Engineer: The site on this JAB domain-containing protein from Thermaceae mixes small nonpolar side chains with exposed aromatics and arginines. How does a 65-residue minibinder cover the greasy parts while accommodating the charges?

The target sequence is MALVFQRAGEGRFKVRTHALERMLAYRQDSRRKLEGGGLLLGRFILDSPDVVLDAVSTPMPGDLRERHRFVRSQAHQRVVDAAWWASGGTRVYLGEWHTHPEPVSSPSDEDVGSWRRHLADPRIYGEALFFIVVGTRVLRAWEGVRSDGSTVKIGEVRL

The starting binder is NDEEQEAIEELAEGWFEQFMDDGKVKDDPEFLKEMEELQEDVRNGKLSLEELMEILDEIVKKYGQ

The predicted pose of the binder on its target:
Amino acid sequence: MALVFQRAGEGRFKVRTHALERMLAYRQDSRRKLEGGGLLLGRFILDSPDVVLDAVSTPMPGDLRERHRFVRSQAHQRVVDAAWWASGGTRVYLGEWHTHPEPVSSPSDEDVGSWRRHLADPRIYGEALFFIVVGTRVLRAWEGVRSDGSTVKIGEVRL
Amino acid sequence: NDEEQEAIEELAEGWFEQFMDDGKVKDDPEFLKEMEELQEDVRNGKLSLEELMEILDEIVKKYGQ
């Protein structure tokens, strides 16, 4: 397990090495790199408050990618569907990730707005979602509470 | 199983459609050859979901920007 964050309430949010490495490949460590992003996919562990991030989707054709903006296309839903079937129904949508060109990034108003929309989506059945922002020097993670749409930073790691 | 294989096939086809709709690579013979080989591997059940996602990510890095 590459990273472990303490959840806002109980349990841990655990990031597998492969998922971390795929996100870091899009780190904006040069002026020409555009924002990347995708979805978080993993498991709420049976009889445990722990959550495991198993995999991520990554930029796909049709995504809007700019230096300071990433908007994923509908194609990312196919990755969620494929992960669900491939896991026998255990690997689910856990939230989203994207990169920022700054060393240490706070979420923008657009990021916060997007996170609130996802937390309010009735098709998501878990009580929490997770959000990861990859700056050039620091990765930060948040947990979103679905009942009120609030987000809490759960940690950060120097890259 | 057949449901997992169908989902893998749909993911690969969706990515190809998105690349062709983008238009940047529609006449690139190297891209078309790579996608044809990928789709054959998918049809023959040679790839897990993780293997497919890795290959597609490499293709996006090579041709997407």
């Amino acid at each position: 397990m590459a990273l472990v964050f303490q959840r806002a309430g109980e349990g841990r949010f655990k990031v597998r090495t492969h998922a971390l490495e795929r996100m870091l490949a899009y780190r904006q460590d040069s002026r020409r790199k555009l924002e990347g992003g995708g979805l978080l996919l993993g498991r709420f562990i049976l009889d445990s408050p722990d959550v495991v991030l198993d995999a991520v989707s990554t930029p796909m054709p049709g995504d809007l990618r700019e230096r300071h903006r990433f908007v994923r296309s509908q194609a990312h839903q196919r990755v969620v569907d494929a992960a669900w079937w491939a896991s026998g129904g255990t690997r689910v949508y856990l939230g989203e990730w994207h990169t920022h060109p700054e060393p240490v990034s706070s979420p923008s108003d657009e990021d916060v707005g997007s996170w609130r929309r996802h937390l309010a989506d009735p098709r998501i059945y878990g009580e929490a979602l997770f959000f990861i922002v990859v700056g050039t020097r620091v990765l930060r993670a948040w947990e979103g509470v679905r009942s009120d749409g609030s987000t809490v930073k759960i940690g950060e790691v120097r890259l | 199983n057949d449901e997992e294989q169908e989902a893998i096939e749909e993911l690969a086809e969706g990515w190809f459609e998105q690349f062709m709709d983008d238009g940047k690579v529609k006449d690139d013979p190297e891209f078309l050859k790579e996608m044809e080989e990928l789709q054959e591997d998918v049809r023959n059940g040679k790839l897990s979901l993780e293997e497919l996602m890795e290959i597609l990510d490499e293709i996006v890095k090579k041709y997407g920007q």

Analyst: It begins with its first and third helices against the target. All structures and outcomes here are computed, and no experiment supports them.

Engineer: What happens with Leu49Lys and Gln65Pro?

Analyst: The pair is expected to reduce affinity, so the start remains the current lead. Binder Leu49 rests on target Ala82, Ala83 and Ala86, while the terminal Gln65 only grazes the target. The variant cannot be placed reliably. A charge on that alanine patch is a plausible cause, though the proline may contribute.

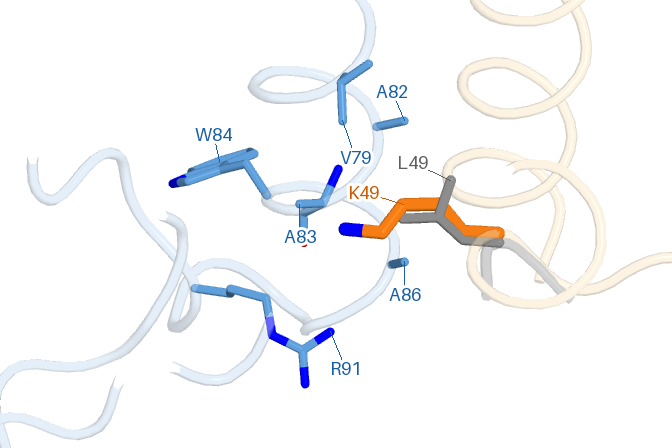
Leu49Lys overlaid on the earlier pose near target Ala82, Ala83 and Ala86, with the old side chain gray, the new one orange and target residues blue. Only one of the repeated predictions is pictured each time, with dashes for its possible hydrogen bonds; some don't hold up in repeat predictions, and the text doesn't count them.

Engineer: And Glu4Lys, in the first helix?

Analyst: It is predicted to be tolerated, without gain, and is not kept. Either side chain lies against target Ala86, suggesting that charge matters little here.

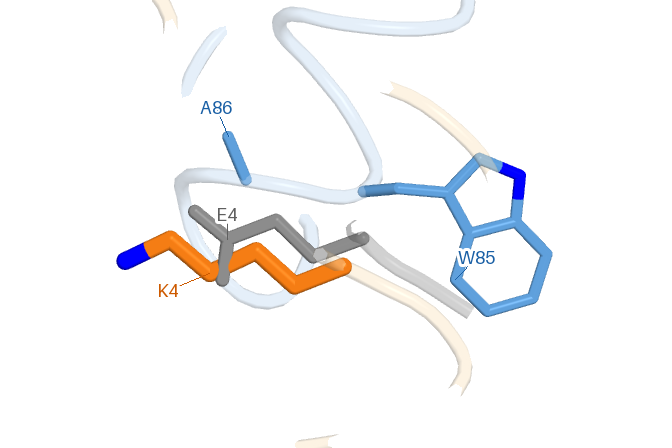
Glu4Lys beside target Trp85 and Ala86.

Engineer: How about Leu11Phe with Glu54Lys?

Analyst: That design is expected to hurt, and is dropped. Binder Leu11 fits against target Arg78 and Val79, and Glu54 brushes target His18. The variant's placement is uncertain. The ring may be too bulky, or the new positive charge unwelcome near the target's arginines.

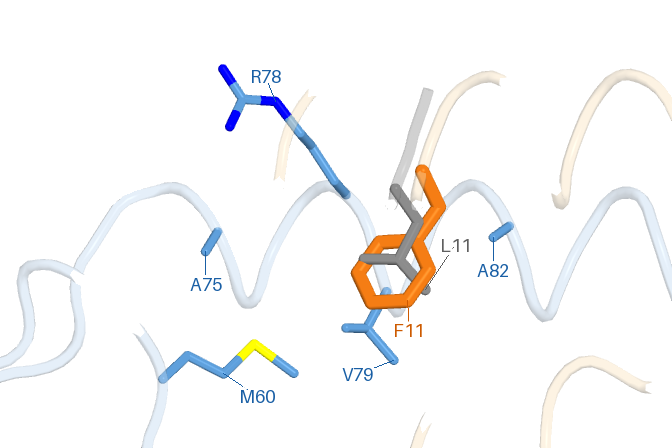
Leu11Phe near target Arg78, Val79 and Ala82.

Engineer: What do Trp15Phe and Gln18Leu do?

Analyst: Together they are predicted to be damaging, and the current lead stands. Binder Trp15 covers the target's Met60 and Pro61, while Gln18 meets its Pro61 and Ala75. One substitution shrinks a ring and the other removes a polar group, but no dependable pose emerges to show which matters.

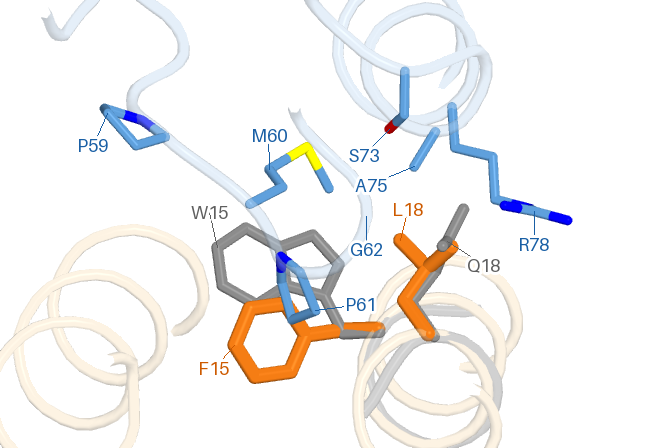
Trp15Phe and Gln18Leu overlaid on the earlier pose near target Met60, Pro61 and Ala75.

Engineer: What about Val60Phe, in the third helix?

Analyst: This is expected to enhance affinity and becomes the current lead. Valine reaches only target Pro61, whereas phenylalanine spreads across target Pro59, Met60 and Pro61. The longer side chain probably buries more of this nonpolar loop.

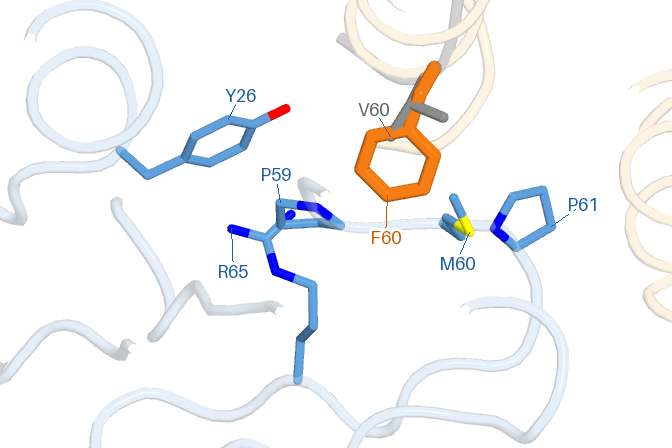
Val60Phe beside target Pro59, Met60 and Pro61.

Engineer: And adding Asp28Asn and Leu49Phe?

Analyst: The combination is predicted to be advantageous, and both carry forward. Binder Phe49 keeps leucine's alanine contacts and adds target Val79, while binder Asp57 gains a salt bridge to target Arg22. Small alanines plausibly leave room for a ring. Binder residue 28, in a loop, makes no lasting target contact either way, but its contribution cannot be separated.

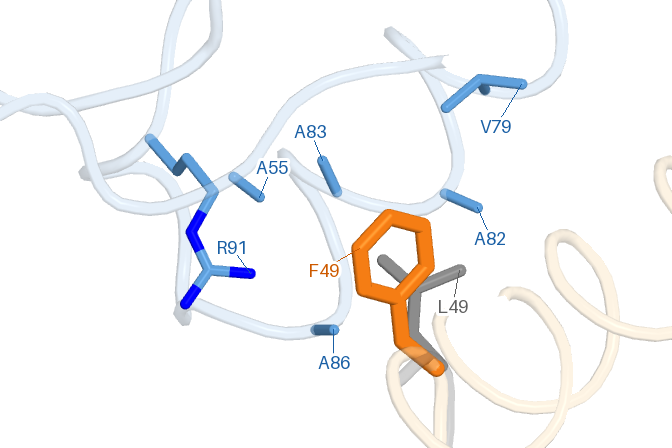
Leu49Phe among target Val79, Ala82, Ala83 and Ala86.

Engineer: How does Glu3Asp with Ala7Leu fare?

Analyst: It is expected to hurt, so neither stays. Binder residue 3 still touches target Trp85, and Leu7 adds target Asp81 to alanine's contacts with target Ala82 and Trp85. More contact need not mean a better fit: leucine may crowd a close approach, or the shorter aspartate may cover the tryptophan less well.

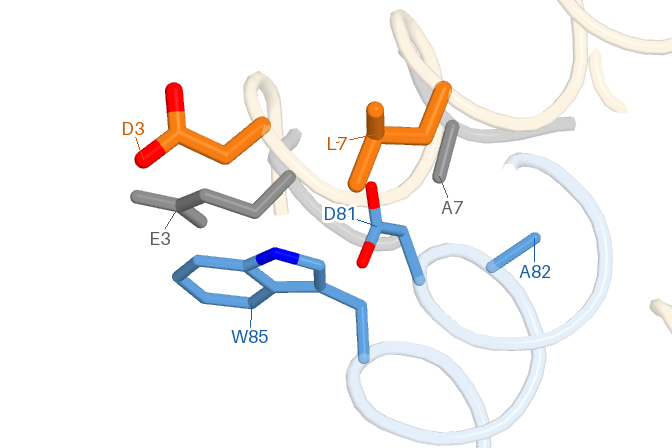
Ala7Leu and Glu3Asp near target Asp81, Ala82 and Trp85.

Engineer: What of Ile8Leu and Asp21Lys?

Analyst: They are expected to help, giving a new current lead. Binder Leu8 just reaches target Ala82, where isoleucine has no persistent contact, and binder residue 21 stays clear of the interface. These contacts do not explain the gain. Both new residues generally favor helices more than the old ones, which might steady the first helix.

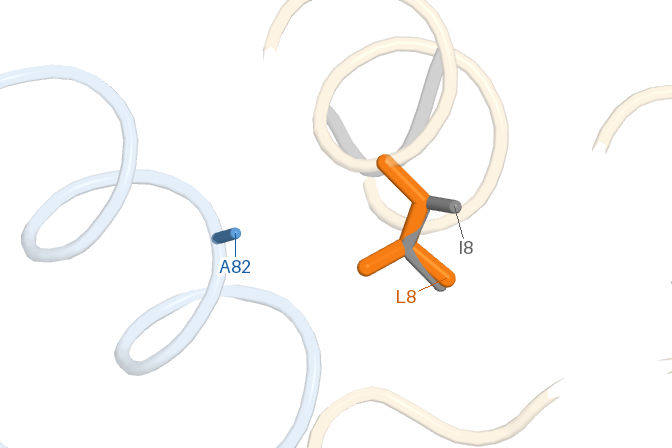
Ile8Leu near target Ala82.

Engineer: And Glu50Gln with Phe60Ala?

Analyst: A large reduction in affinity is expected, and both are discarded. Binder Glu50 forms a salt bridge with target Arg91, whereas neutral glutamine lies against target His18. Binder Ala60 gives up the ring's coverage of the loop and scarcely reaches target Pro59. Either loss could be costly.

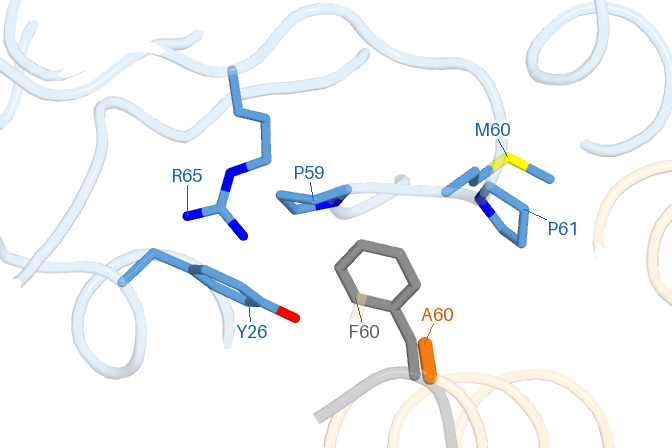
Phe60Ala beside target Pro59, Met60 and Pro61.

Engineer: What does Asp57Ser do alone?

Analyst: It is predicted to be damaging, so aspartate stays. Binder Asp57 pairs with target Arg22 and hydrogen-bonds to target Tyr26 and Thr58. Short, neutral serine only skims the arginine and tyrosine, and binder Lys61 also loses that tyrosine. Binder Glu54 takes over the salt bridge, apparently without making up for the lost network.

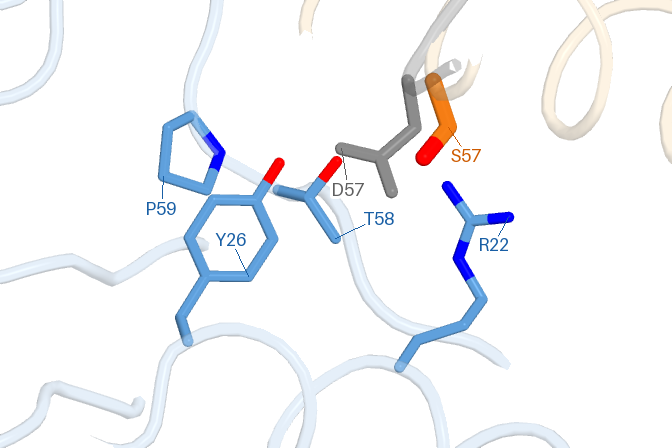
Asp57Ser near target Arg22, Tyr26 and Thr58.

Engineer: How about Glu3Lys and Phe60Met?

Analyst: This design is expected to enhance affinity and takes over as the current lead. Binder Lys3 contacts target Trp85, as glutamate does. The binder's new methionine holds target Met60 and Pro61 but not Pro59, and binder Trp15 loses target Met60. The contacts offer no clear explanation. Lysine may suit the aromatic face, or flexible methionine may settle better on the loop.

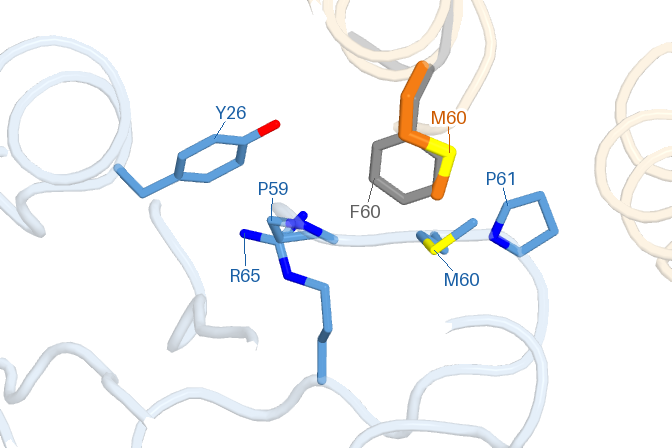
Phe60Met beside target Pro59, Met60 and Pro61.

Engineer: And Phe19Leu with Phe49Tyr?

Analyst: These are predicted to be severely damaging and are not kept. Binder Leu19 retains the contact with target Pro61. Binder Tyr49 keeps the alanines but loses target Val79. Further along, binder Met53 loses a backbone hydrogen bond with target Arg22 and contact with target Ser57, and binder Asp57 loses its bond to target Tyr26. A hydroxyl on the nonpolar patch may displace the third helix, though the leucine could share the blame.

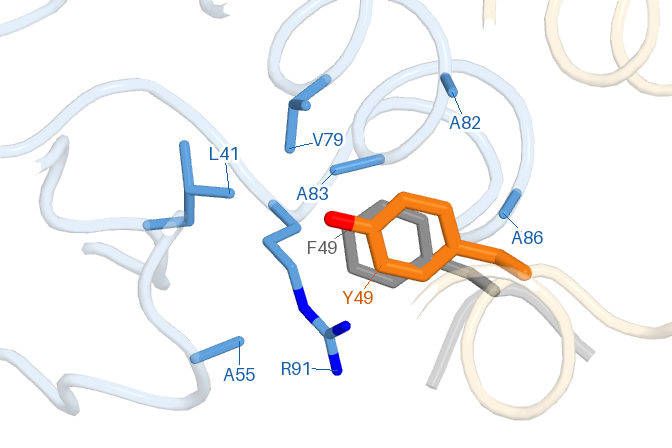
Phe49Tyr near target Val79, Ala82, Ala83 and Ala86.

Engineer: What happens with Glu10Arg and Gly14Asp?

Analyst: They are predicted to be tolerated, leaving the current lead unchanged. Both original residues only graze target Arg78. Binder Asp14 now forms a salt bridge with it, but Arg10 brings a like charge close, so the effects may cancel. Binder Trp15 also regains target Met60.

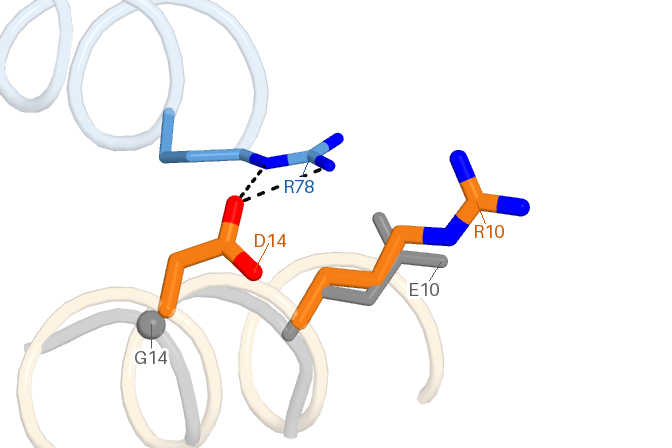
Gly14Asp and Glu10Arg beside target Arg78.

Engineer: And Asp57Met?

Analyst: It is expected to hurt badly, and is rejected. The binder no longer has a well-defined placement. Methionine cannot reproduce the carboxylate's bonds to target Arg22, Tyr26 and Thr58. Taken with the serine result, this suggests that the spot needs a charged hydrogen-bond acceptor.

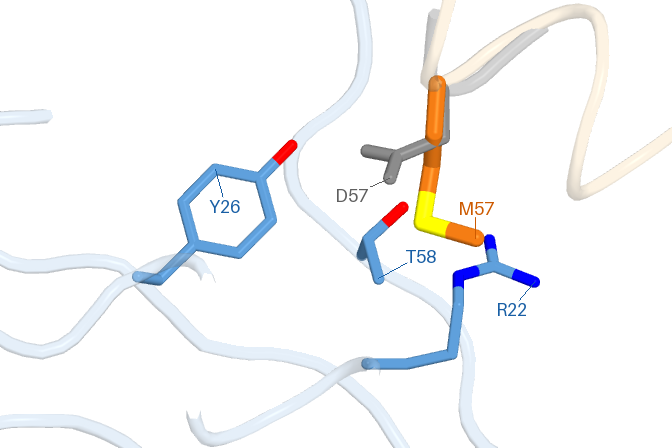
Asp57Met overlaid on the earlier pose near target Arg22, Tyr26 and Thr58.

Engineer: What about Glu10Gln and Phe19Met?

Analyst: Affinity is expected to stay about the same, and neither is adopted. Binder residue 10 remains at the fringe of target Arg78, and methionine replaces the ring against target Pro61. That contact apparently does not require an aromatic.

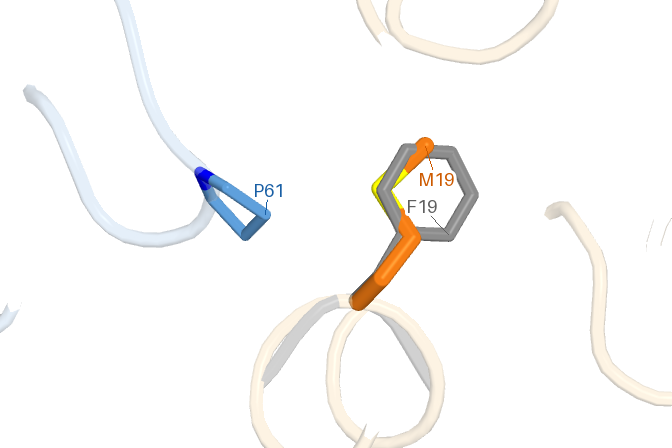
Phe19Met beside target Pro61.

Engineer: How does Trp15Phe with Gln18Asp fare?

Analyst: The pair is predicted to be advantageous, and both are kept. Binder Phe15 touches target Met60 and Pro61, where tryptophan in the current lead reaches only the proline. Binder Asp18 keeps target Pro61, gives up target Gly62 and forms a salt bridge with target Arg78. Elsewhere, binder Met60 gains target Pro59, binder Gln65 engages target Leu34 and the backbone of target Arg65, and binder Met53 loses target Ser57. Trp15Phe fares poorly alongside Gln18Leu, which points to position 18 as the difference, although the rest of the binder has changed too.

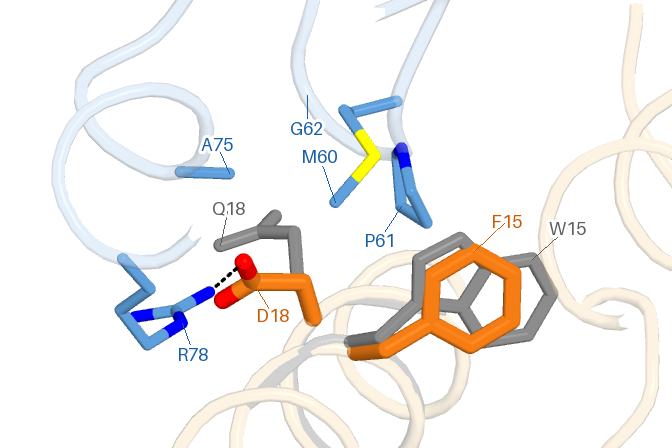
Gln18Asp and Trp15Phe near target Met60, Pro61 and Arg78.

Engineer: Which design is best overall?

Analyst: That one. It has a confidently modelled interface and is expected to enhance affinity greatly over the start. It carries Glu3Lys, Ile8Leu, Trp15Phe, Gln18Asp, Asp21Lys, Asp28Asn, Leu49Phe and Val60Met.

Its sequence is NDKEQEALEELAEGFFEDFMKDGKVKDNPEFLKEMEELQEDVRNGKLSFEELMEILDEIMKKYGQ

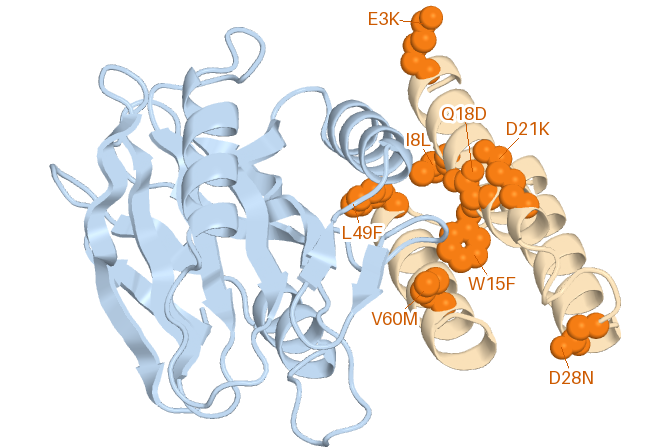
The final complex, with the target pale blue, the binder pale orange and side chains that differ from the start as orange spheres.

Engineer: So what does this target want from a binder?

Analyst: The predictions favor nonpolar cover on two surfaces. On the target helix bearing Val79 and the alanines, that means binder Phe49 and Leu11, with a small Ala7 beside target Trp85. On the target loop from Pro59 to Pro61, it means a sizeable hydrophobic residue at binder position 60, methionine or phenylalanine, supported by Phe15 and Phe19.

Around these, they favor carboxylates: binder Asp18 facing target Arg78, Glu50 facing target Arg91, and Asp57 bonded to target Tyr26 and Thr58, with a salt bridge to target Arg22 in some designs.

The clearest thing to avoid is replacing binder Asp57. The predictions also disfavor lysine or tyrosine at binder position 49, extra bulk at 7 or 11, leucine at 18, alanine at 60 and a neutral residue at 50, though each of those judgments rests on paired substitutions.